The surface covered by this nanobody, on a PadR N-terminal domain-containing transcription regulator from Amycolatopsis, had two parts. One was a loop and an adjoining helix, where acidic side chains lay beside a pair of arginines. The other was a stretch of β-strands bearing tyrosines and valines, which led into a loop with a proline and a glutamate. All structures and binding effects described here were computed, and none was measured.

Target sequence: MEISQLLKGVLDLAVLAVLRGEDGYGYDVLRRLRIAGLQEVGDASVYGTLRRLYKAGLLTSYVVPSEEGPHRKYYSLNEPGRQRLEESGQTWRTFATTMNSLLGEAA

Starting nanobody: QLQLVESGGGLVQAGGSLRLSCTASGRADRIGWFRQGPGKEREFVALINTESGKTYYADSVKGRFTISRDNAKNTLYLQMNSLKSEDTAVYYCAALRPRRGTGALRAYWGKGTRVTVSS

Predicted starting complex, target first:
């Protein structure tokens, strides 16, 4: 199983987790995901995920004018987004515990 | 922890004037106003660079709105003249600080003050 297939199932959760710490614009979120260890993640996937979560009502956004360079659209986790992160995070922790147990017994 | 408290919102007739105030508990690199109208995204209104004093305005408010600061009171003002029905929104005071180690900003928001412009 390739890492890109795993990422399809968890990218929403990862983006919500990044935004819990701080608001961010698309490239900032991408960079933070890669620094956290998700080097395989592509910019189109992150931007698409941000747009999808925003349309789902899990994020708000605002544009900050720049003194130099482009204006940037920041995304912020709203209360429904925080709830989704909590629920999905718990599902992930249960799943990960089960998989780790199975892999330890299989090894 | 940077705290922002807005005041001065209310109901005003089109063509009228209103002055919003925002008291900040600390310093920020840029401070200003955003607004969110019914069913709309939050949008930039006016901003001031606290070091240089340089001001920036959204095109929709240029010539009608004036941002200013009282450094002694650590208070930000938005003078809104020639108000239009499209200026109806919740107005948020915002403070922007650079985030360490990145080119990104951290925004601090007030709770907002409602402005309603009747025709």
């Amino acid at each position: 199983m390739e890492i890109s297939q795993l990422l399809k199932g968890v990218l929403d959760l990862a983006v919500l987790a990044v935004l819990r710490g701080e608001d961010g614009y698309g490239y900032d979120v991408l960079r933070r995901l890669r620094i956290a260890g998700l080097q395989e993640v592509g910019d189109a996937s992150v931007y698409g995920t941000l747009r999808r979560l925003y349309k789902a009502g899990l994020l708000t956004s605002y544009v900050v004018p720049s003194e130099e360079g482009p204006h940037r659209k920041y995304y912020s986790l709203n209360e429904p987004g925080r709830q989704r992160l909590e629920e999905s995070g718990q599902t992930w922790r249960t799943f990960a515990t089960t998989m780790n147990s199975l892999l330890g017994e299989a090894a | 922890q940077l705290q922002l408290v807005e005041s001065g919102g209310g109901l005003v007739q089109a063509g009228g004037s209103l002055r919003l105030s925002c008291t900040a508990s600390g310093r920020a690199d840029r401070i200003g106003w955003f607004r969110q109208g019914p069913g709309k995204e939050r949008e930039f209104v006016a901003l001031i660079n606290t070091e240089s004093g340089k001001t920036y305005y959204a095109d929709s408010v240029k010539g009608r709105f004036t941002i200013s600061r009282d450094n002694a009171k650590n208070t930000l003002y938005l003078q809104m003249n020639s108000l239009k029905s499209e200026d109806t929104a919740v107005y948020y005071c915002a403070a922007l600080r650079p985030r360490r180690g990145t080119g990104a900003l951290r925004a601090y928001w007030g709770k907002g003050t409602r402005v309603t412009v009747s025709s």

Numbering runs sequentially along each chain and follows no antibody scheme. At the start, the binder's CDR3 loop reached both parts of the site. Its R99 and R106 met the acidic patch, while its A107 and the nearby W109 rested on target Y62. Binder R30, F44 and L47 gathered around target P65. Each step mutated the template, meaning the best design so far.

## Step 1: A104→Y and L105→K

In CDR3, A104 lay against target Y25 and D28, and the backbone of L105 hydrogen-bonded to target Y74. The double mutant was a poorer predicted binder. Y104 reached target D28, R31 and R32, and K105 kept the backbone bond, but binder R99 and A107 lost contacts. The larger ring may have displaced the loop, although the lysine could also have been responsible.

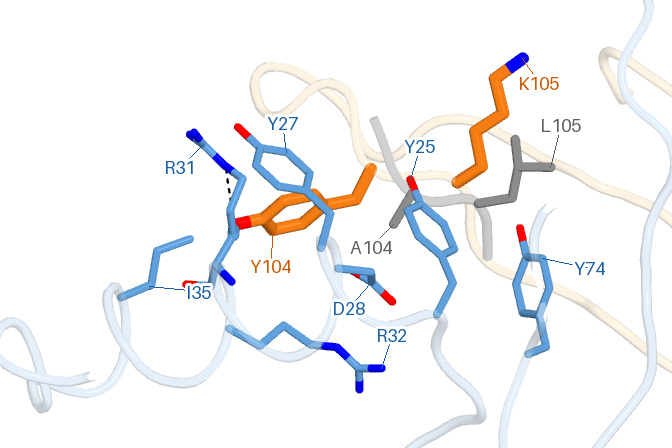
A104→Y and L105→K near target Y25, D28, R31, R32 and Y74, with the old binder laid onto the new pose, old side chains gray, new ones orange and target residues blue. Each close-up shows one of several predicted models, with close polar atoms joined by dashes; the description keeps to bonds found in a majority of the models.

## Step 2: R30→N and R106→H

R30, in CDR1, hydrogen-bonded to the backbone of target P65, and R106 formed a salt bridge with target E22. Replacing both gave a poorer predicted binder. N30 found no lasting partner, H106 held E22 through a hydrogen bond and packing, and binder R99 lost its bridge to target D28. The shorter, largely neutral side chains probably lacked arginine's reach and charge.

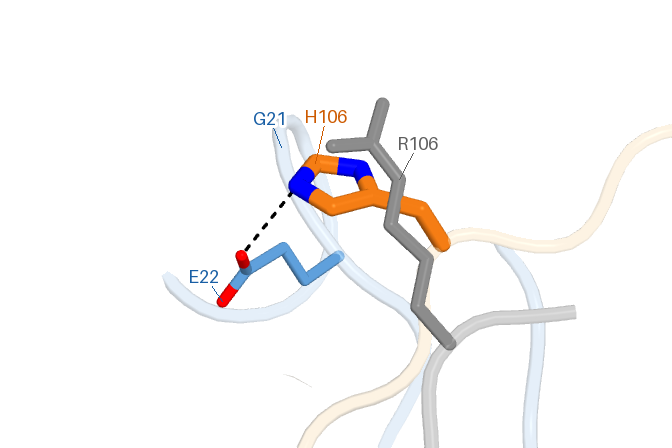
R106→H beside target G21 and E22.

## Step 3: Y56→L and R99→T

Y56, on the flank of CDR2, leaned on target E67. R99 made salt bridges to target E22 and D28 and a hydrogen bond to the backbone of D23. This variant was a far poorer predicted binder, and it could not be placed reliably on the target. Losing both bridges was a plausible cause, though the two mutations were not separated.

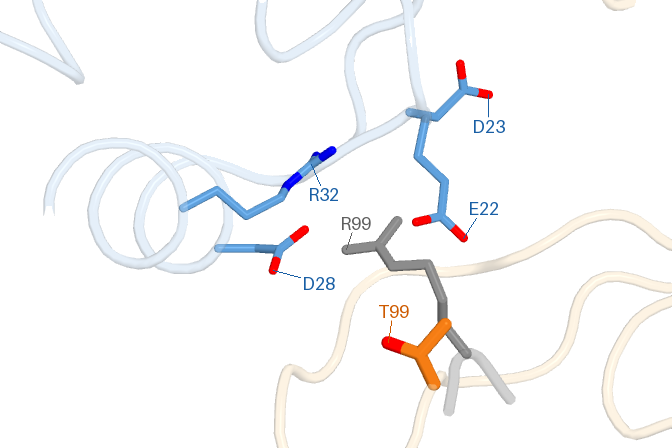
R99→T with target E22, D23, D28 and R32.

## Step 4: R30→K and R106→Y

The arginines that engaged target P65 and E22 became lysine and tyrosine. The result was a much poorer predicted binder whose position on the target was uncertain. Lysine keeps the charge but lacks arginine's hydrogen-bonding geometry, and tyrosine cannot form the salt bridge, so either could have mattered.

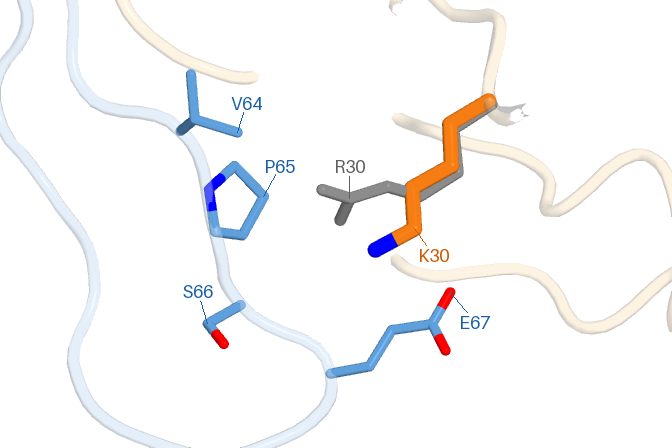
R30→K near target V64, P65, S66 and E67, with the variant laid onto the earlier design's pose.

## Step 5: A104→G and L105→Y

This step removed the methyl group that touched target Y25 and D28, and put a ring on the residue whose backbone bonded to target Y74. It made a poorer predicted binder, with no dependable model of the complex. Glycine may have loosened the loop, or the tyrosine may have fitted badly in this template.

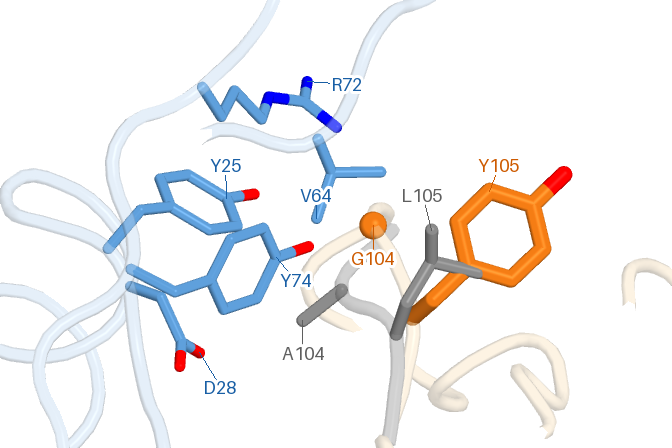
A104→G and L105→Y among target Y25, D28, V64 and Y74.

## Step 6: R99→L and T102→V

R99 bridged target E22 and D28, whereas T102 only grazed target R31. With both made hydrophobic, the nanobody was a far poorer predicted binder. No convincing bound arrangement emerged. Leucine has nothing to offer two carboxylates, which made position 99 the likelier source of the loss.

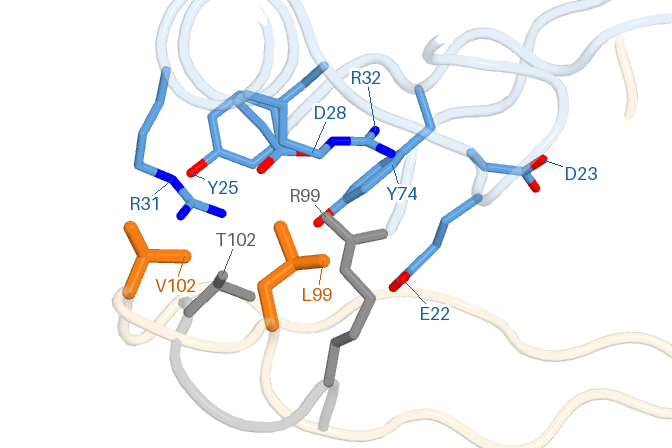
R99→L and T102→V facing target E22, D28, R31 and R32.

## Step 7: G103→L and R106→N

G103 lightly brushed target Y25, R31 and Y74, and R106 paired with target E22. A poorer predicted binder resulted, placed too uncertainly for its contacts to be read. Leucine might have strained a turn suited to glycine, while asparagine removed a charge facing the acidic patch.

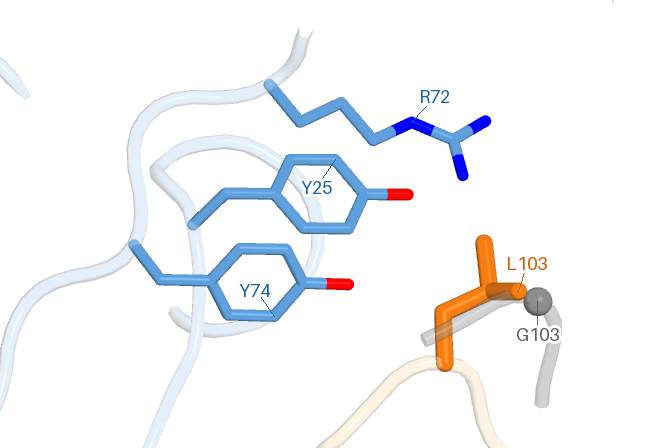
G103→L near target Y25, R72 and Y74.

## Step 8: L105→Y

Here L105, which bonded to target Y74 through its backbone, was mutated alone. The variant was a poorer predicted binder and had no well-defined docking position. Tyrosine was thus unfavorable in this template even without the glycine of step 5. The contacts did not reveal why.

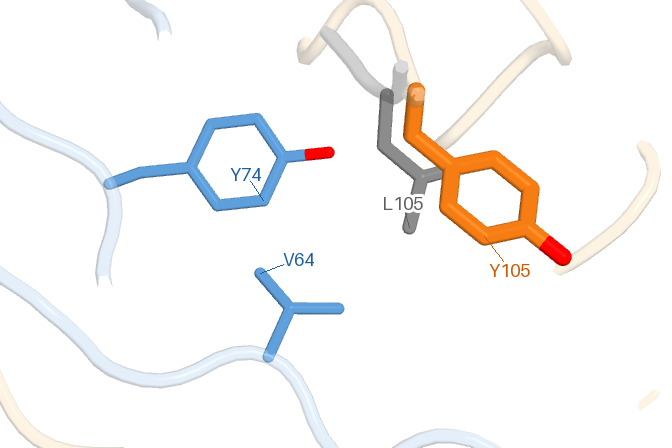
L105→Y beside target V64 and Y74.

## Step 9: R99→Y

Tyrosine replaced the arginine that spanned target E22 and D28. This single mutation produced a far poorer predicted binder, for which no trustworthy complex was obtained. Size and a hydrogen-bonding hydroxyl apparently could not substitute for a positive charge between two acids.

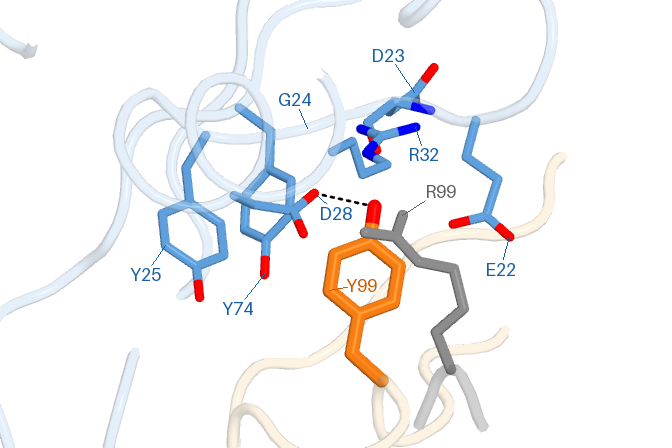
R99→Y with target E22, D23, Y25, D28 and R32.

## Step 10: L96→Y

L96, near the base of CDR3, made only glancing contact with target V64. The tyrosine mutant came out as a poorer predicted binder. Its ring did settle against V64, but binder R99 lost its packing with target E22 and its bond to D23, and binder A107 left target Y62. The local gain seemed to come at the expense of the rest of the loop.

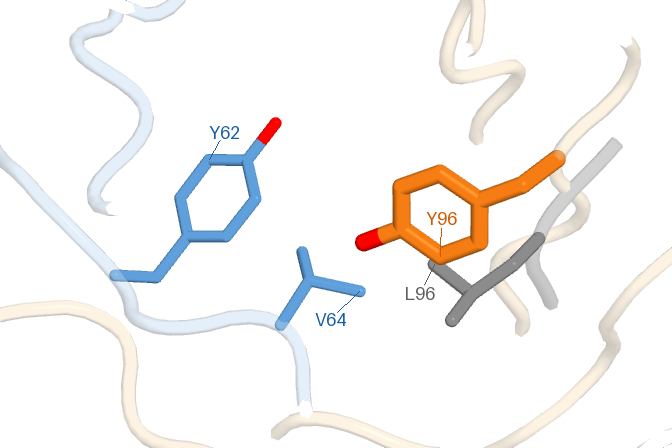
L96→Y next to target Y62 and V64.

## Step 11: R99→H and L105→Y

These mutations altered the partner of target E22 and D28, together with the residue bonded to target Y74. The pair yielded a much poorer predicted binder, without a reliable binding mode. Histidine is short and mostly uncharged, so it probably added the loss of the salt bridges to the penalty seen in step 8.

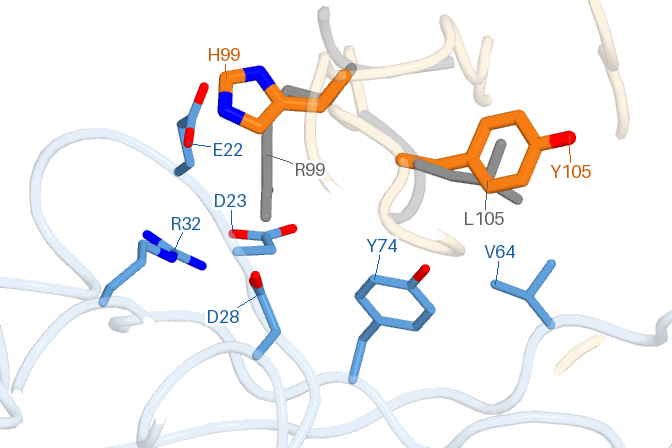
R99→H and L105→Y with target E22, D28, V64 and Y74.

## Step 12: L105→V and A107→L

L105 supplied the backbone bond to target Y74, and the small A107 sat on target Y62. This combination was a better predicted binder and became the template. V105 kept the bond, while L107 lay against target V64 and Y74. Binder F34 also gained contact with V64, and binder R30 and E41 with target E67 and T60, respectively. Leucine plausibly filled space over the hydrophobic strands, though valine may have contributed.

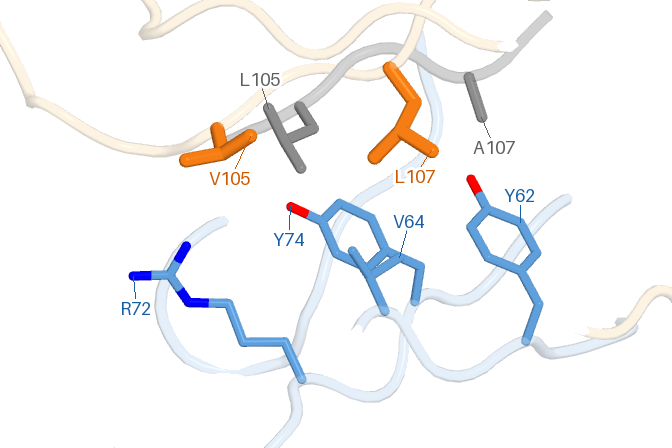
L105→V and A107→L against target Y62, V64 and Y74.

## Step 13: R30→H and R99→E

In the new template, R30 touched target P65 and E67, and R99 still bridged target E22 and D28. Mutating them made a far poorer predicted binder. H30 stayed against E67 but lost the bond to P65, and E99 placed a negative charge close to D28. Turning attraction into repulsion likely accounted for much of the drop.

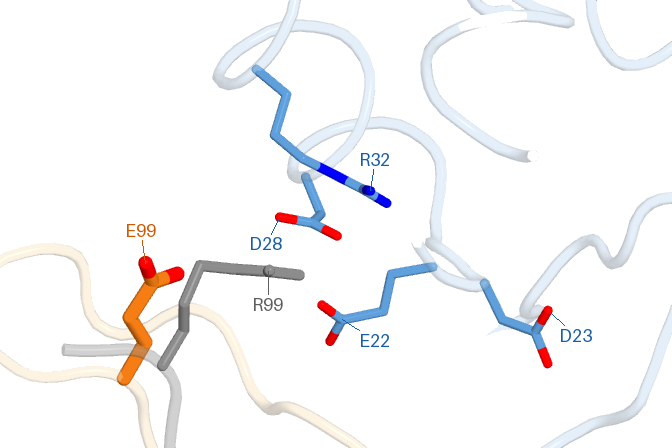
R99→E near target E22, D23, D28 and R32.

## Step 14: R99→L

Besides making its two salt bridges, R99 lay against the like-charged target R32. With leucine there, the design was a poorer predicted binder. L99 merely skimmed target R31, and binder A104 lost contact with target D28. Any relief from repulsion by R32 appeared too small to repay the lost bridges.

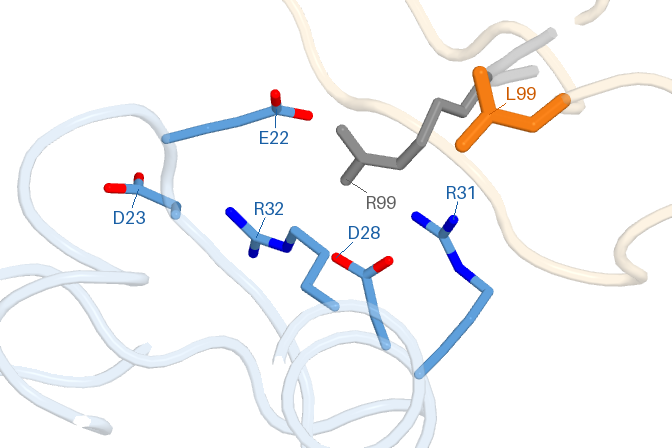
R99→L with target E22, D28, R31 and R32.

## Step 15: R99→Y and R106→H

Both arginines paired with target E22, and R99 also with D28. Exchanging them for rings led to a poorer predicted binder. Y99 hardly reached E22, H106 hydrogen-bonded to it, and binder V105 lost its backbone bond to target Y74. Neutral polar contacts again seemed an inadequate replacement for charge pairs.

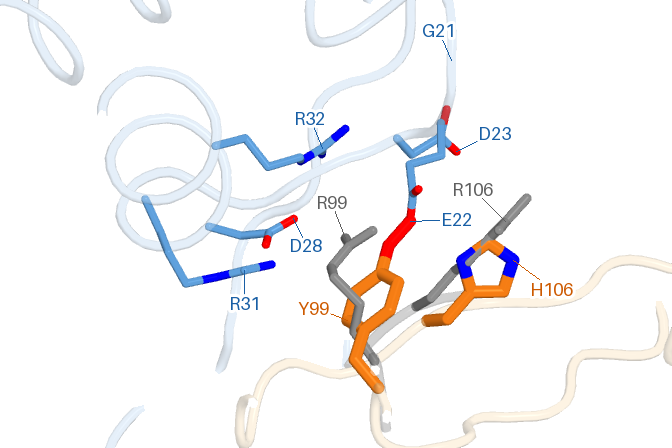
R99→Y and R106→H around target E22, D23 and D28.

## Step 16: P98→R

P98, in CDR3, had no persistent contact with the target. Arginine at this position gave a better predicted binder, which was carried forward as the template. R98 had no steady partner either, and two packing contacts elsewhere disappeared, so the contacts did not explain the gain. Removing proline may have freed the backbone, or the added charge may have favored the acidic patch from a distance.

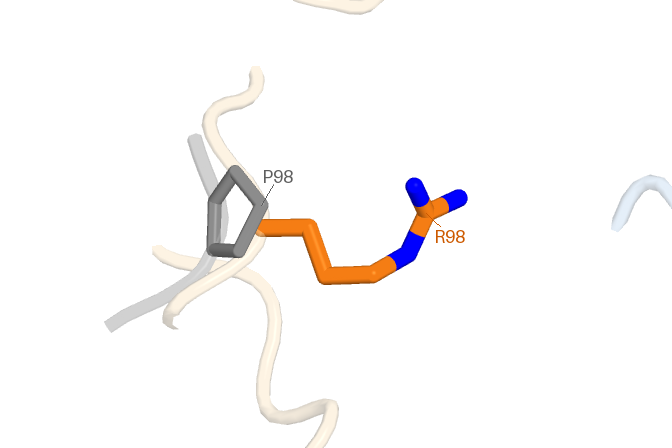
P98→R, with no target residue close enough to be drawn.

## Step 17: L47→F and R106→N

L47, at the start of CDR2, rested on target P65, and R106 bridged to target E22. The double mutant was a far poorer predicted binder. F47 only brushed target V64 and P65, and N106 scarcely met E22. Binder R99, though unchanged, lost both salt bridges, suggesting that one or both mutations had shifted CDR3 away from the acidic patch.

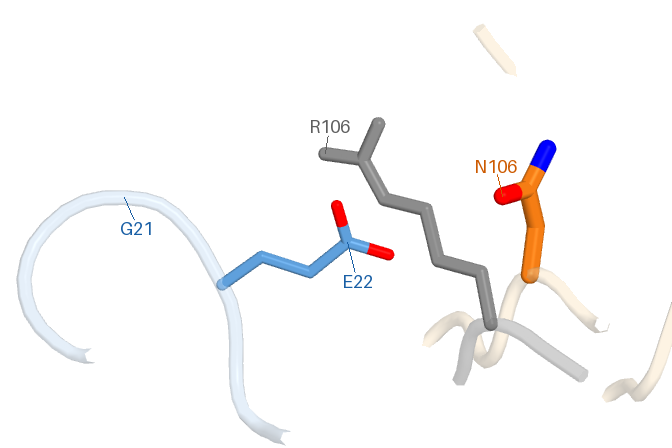
R106→N beside target G21 and E22.

## Step 18: V105→L and L107→A

This step reversed step 12 while keeping R98. V105 had the backbone bond to target Y74, and L107 by now covered target Y62, V64 and Y74. The reversal was a poorer predicted binder. The bond survived, but A107 kept only a faint contact with Y62, and binder F34 left V64. This supported the value of packing over the strands, although the two positions had again changed together.

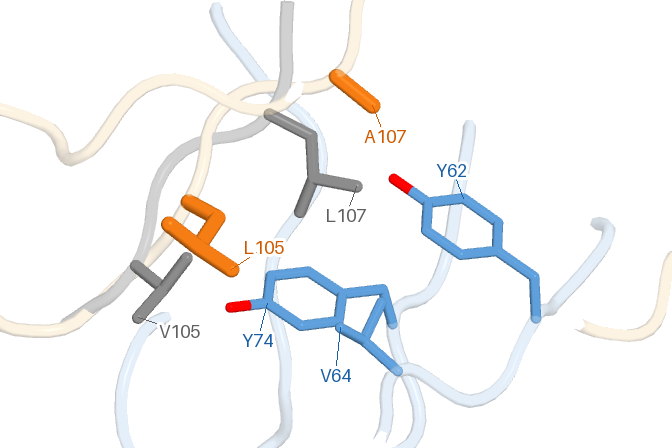
V105→L and L107→A with target Y62, V64 and Y74.

## Step 19: Y56→N and V105→Y

Y56 lay against target E67 and hydrogen-bonded to it, while V105 held target Y74 through its backbone. Together the mutations made a better predicted binder, which became the template. N56 had little contact with E67, and Y105 kept the backbone bond. Binder N49, R99 and A104 gained packing with target E67, E22 and Y25, respectively, while binder F34 and L107 lost target V64.

Tyrosine at 105 had been unfavorable in step 8. The loop may have accommodated it differently with R98 and L107 present, or N56 may have outweighed a continuing cost. Neither mutation was tested alone on this template.

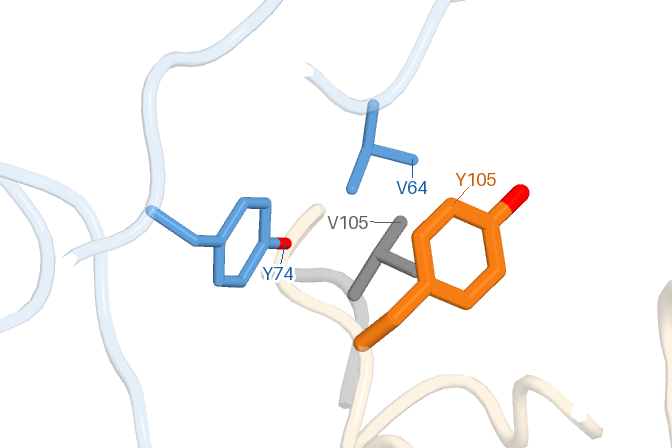
V105→Y next to target V64 and Y74.

## The resulting design

The design from step 19 was the best overall and a far better predicted binder than the starting nanobody, with a confidently modelled interface. It carried Y56→N, P98→R, L105→Y and A107→L.

Final sequence: QLQLVESGGGLVQAGGSLRLSCTASGRADRIGWFRQGPGKEREFVALINTESGKTNYADSVKGRFTISRDNAKNTLYLQMNSLKSEDTAVYYCAALRRRRGTGAYRLYWGKGTRVTVSS

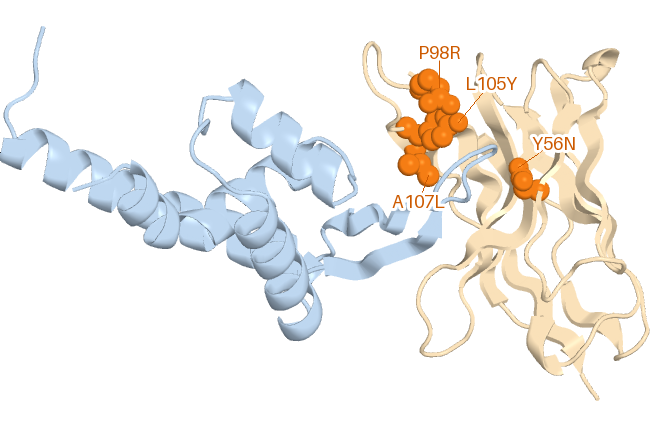
The whole final complex, with the target pale blue, the binder pale orange and the side chains that differ from the start as orange spheres.

## What this target wants from a binder

At the acidic patch, the predictions favored long, positively charged side chains: binder R99 between target E22 and D28, and binder R106 on E22. The evidence was firmest for R99, since R106 was never mutated alone. Arginine was also preferred to proline at binder position 98, despite making no steady contact.

Over the strands, the predictions favored designs with leucine at binder 107, lying on target Y62 and Y74, with binder W109 also on Y62. Binder position 105 bonded through its backbone, and its preferred side chain appeared to depend on context. Binder R30, F44 and L47 enclosed target P65, while binder N49 hydrogen-bonded to target E67, and binder E41 to target Y54 and S61.

The predictions argued against neutral or acidic residues at binder 99 and against tyrosine at 96. Less certainly, because the mutations came in pairs, they disfavored replacing R30 or R106 and adding bulk at 47, 103 or 104. Extra packing was a poor trade in these models when it drew CDR3 away from its existing contacts.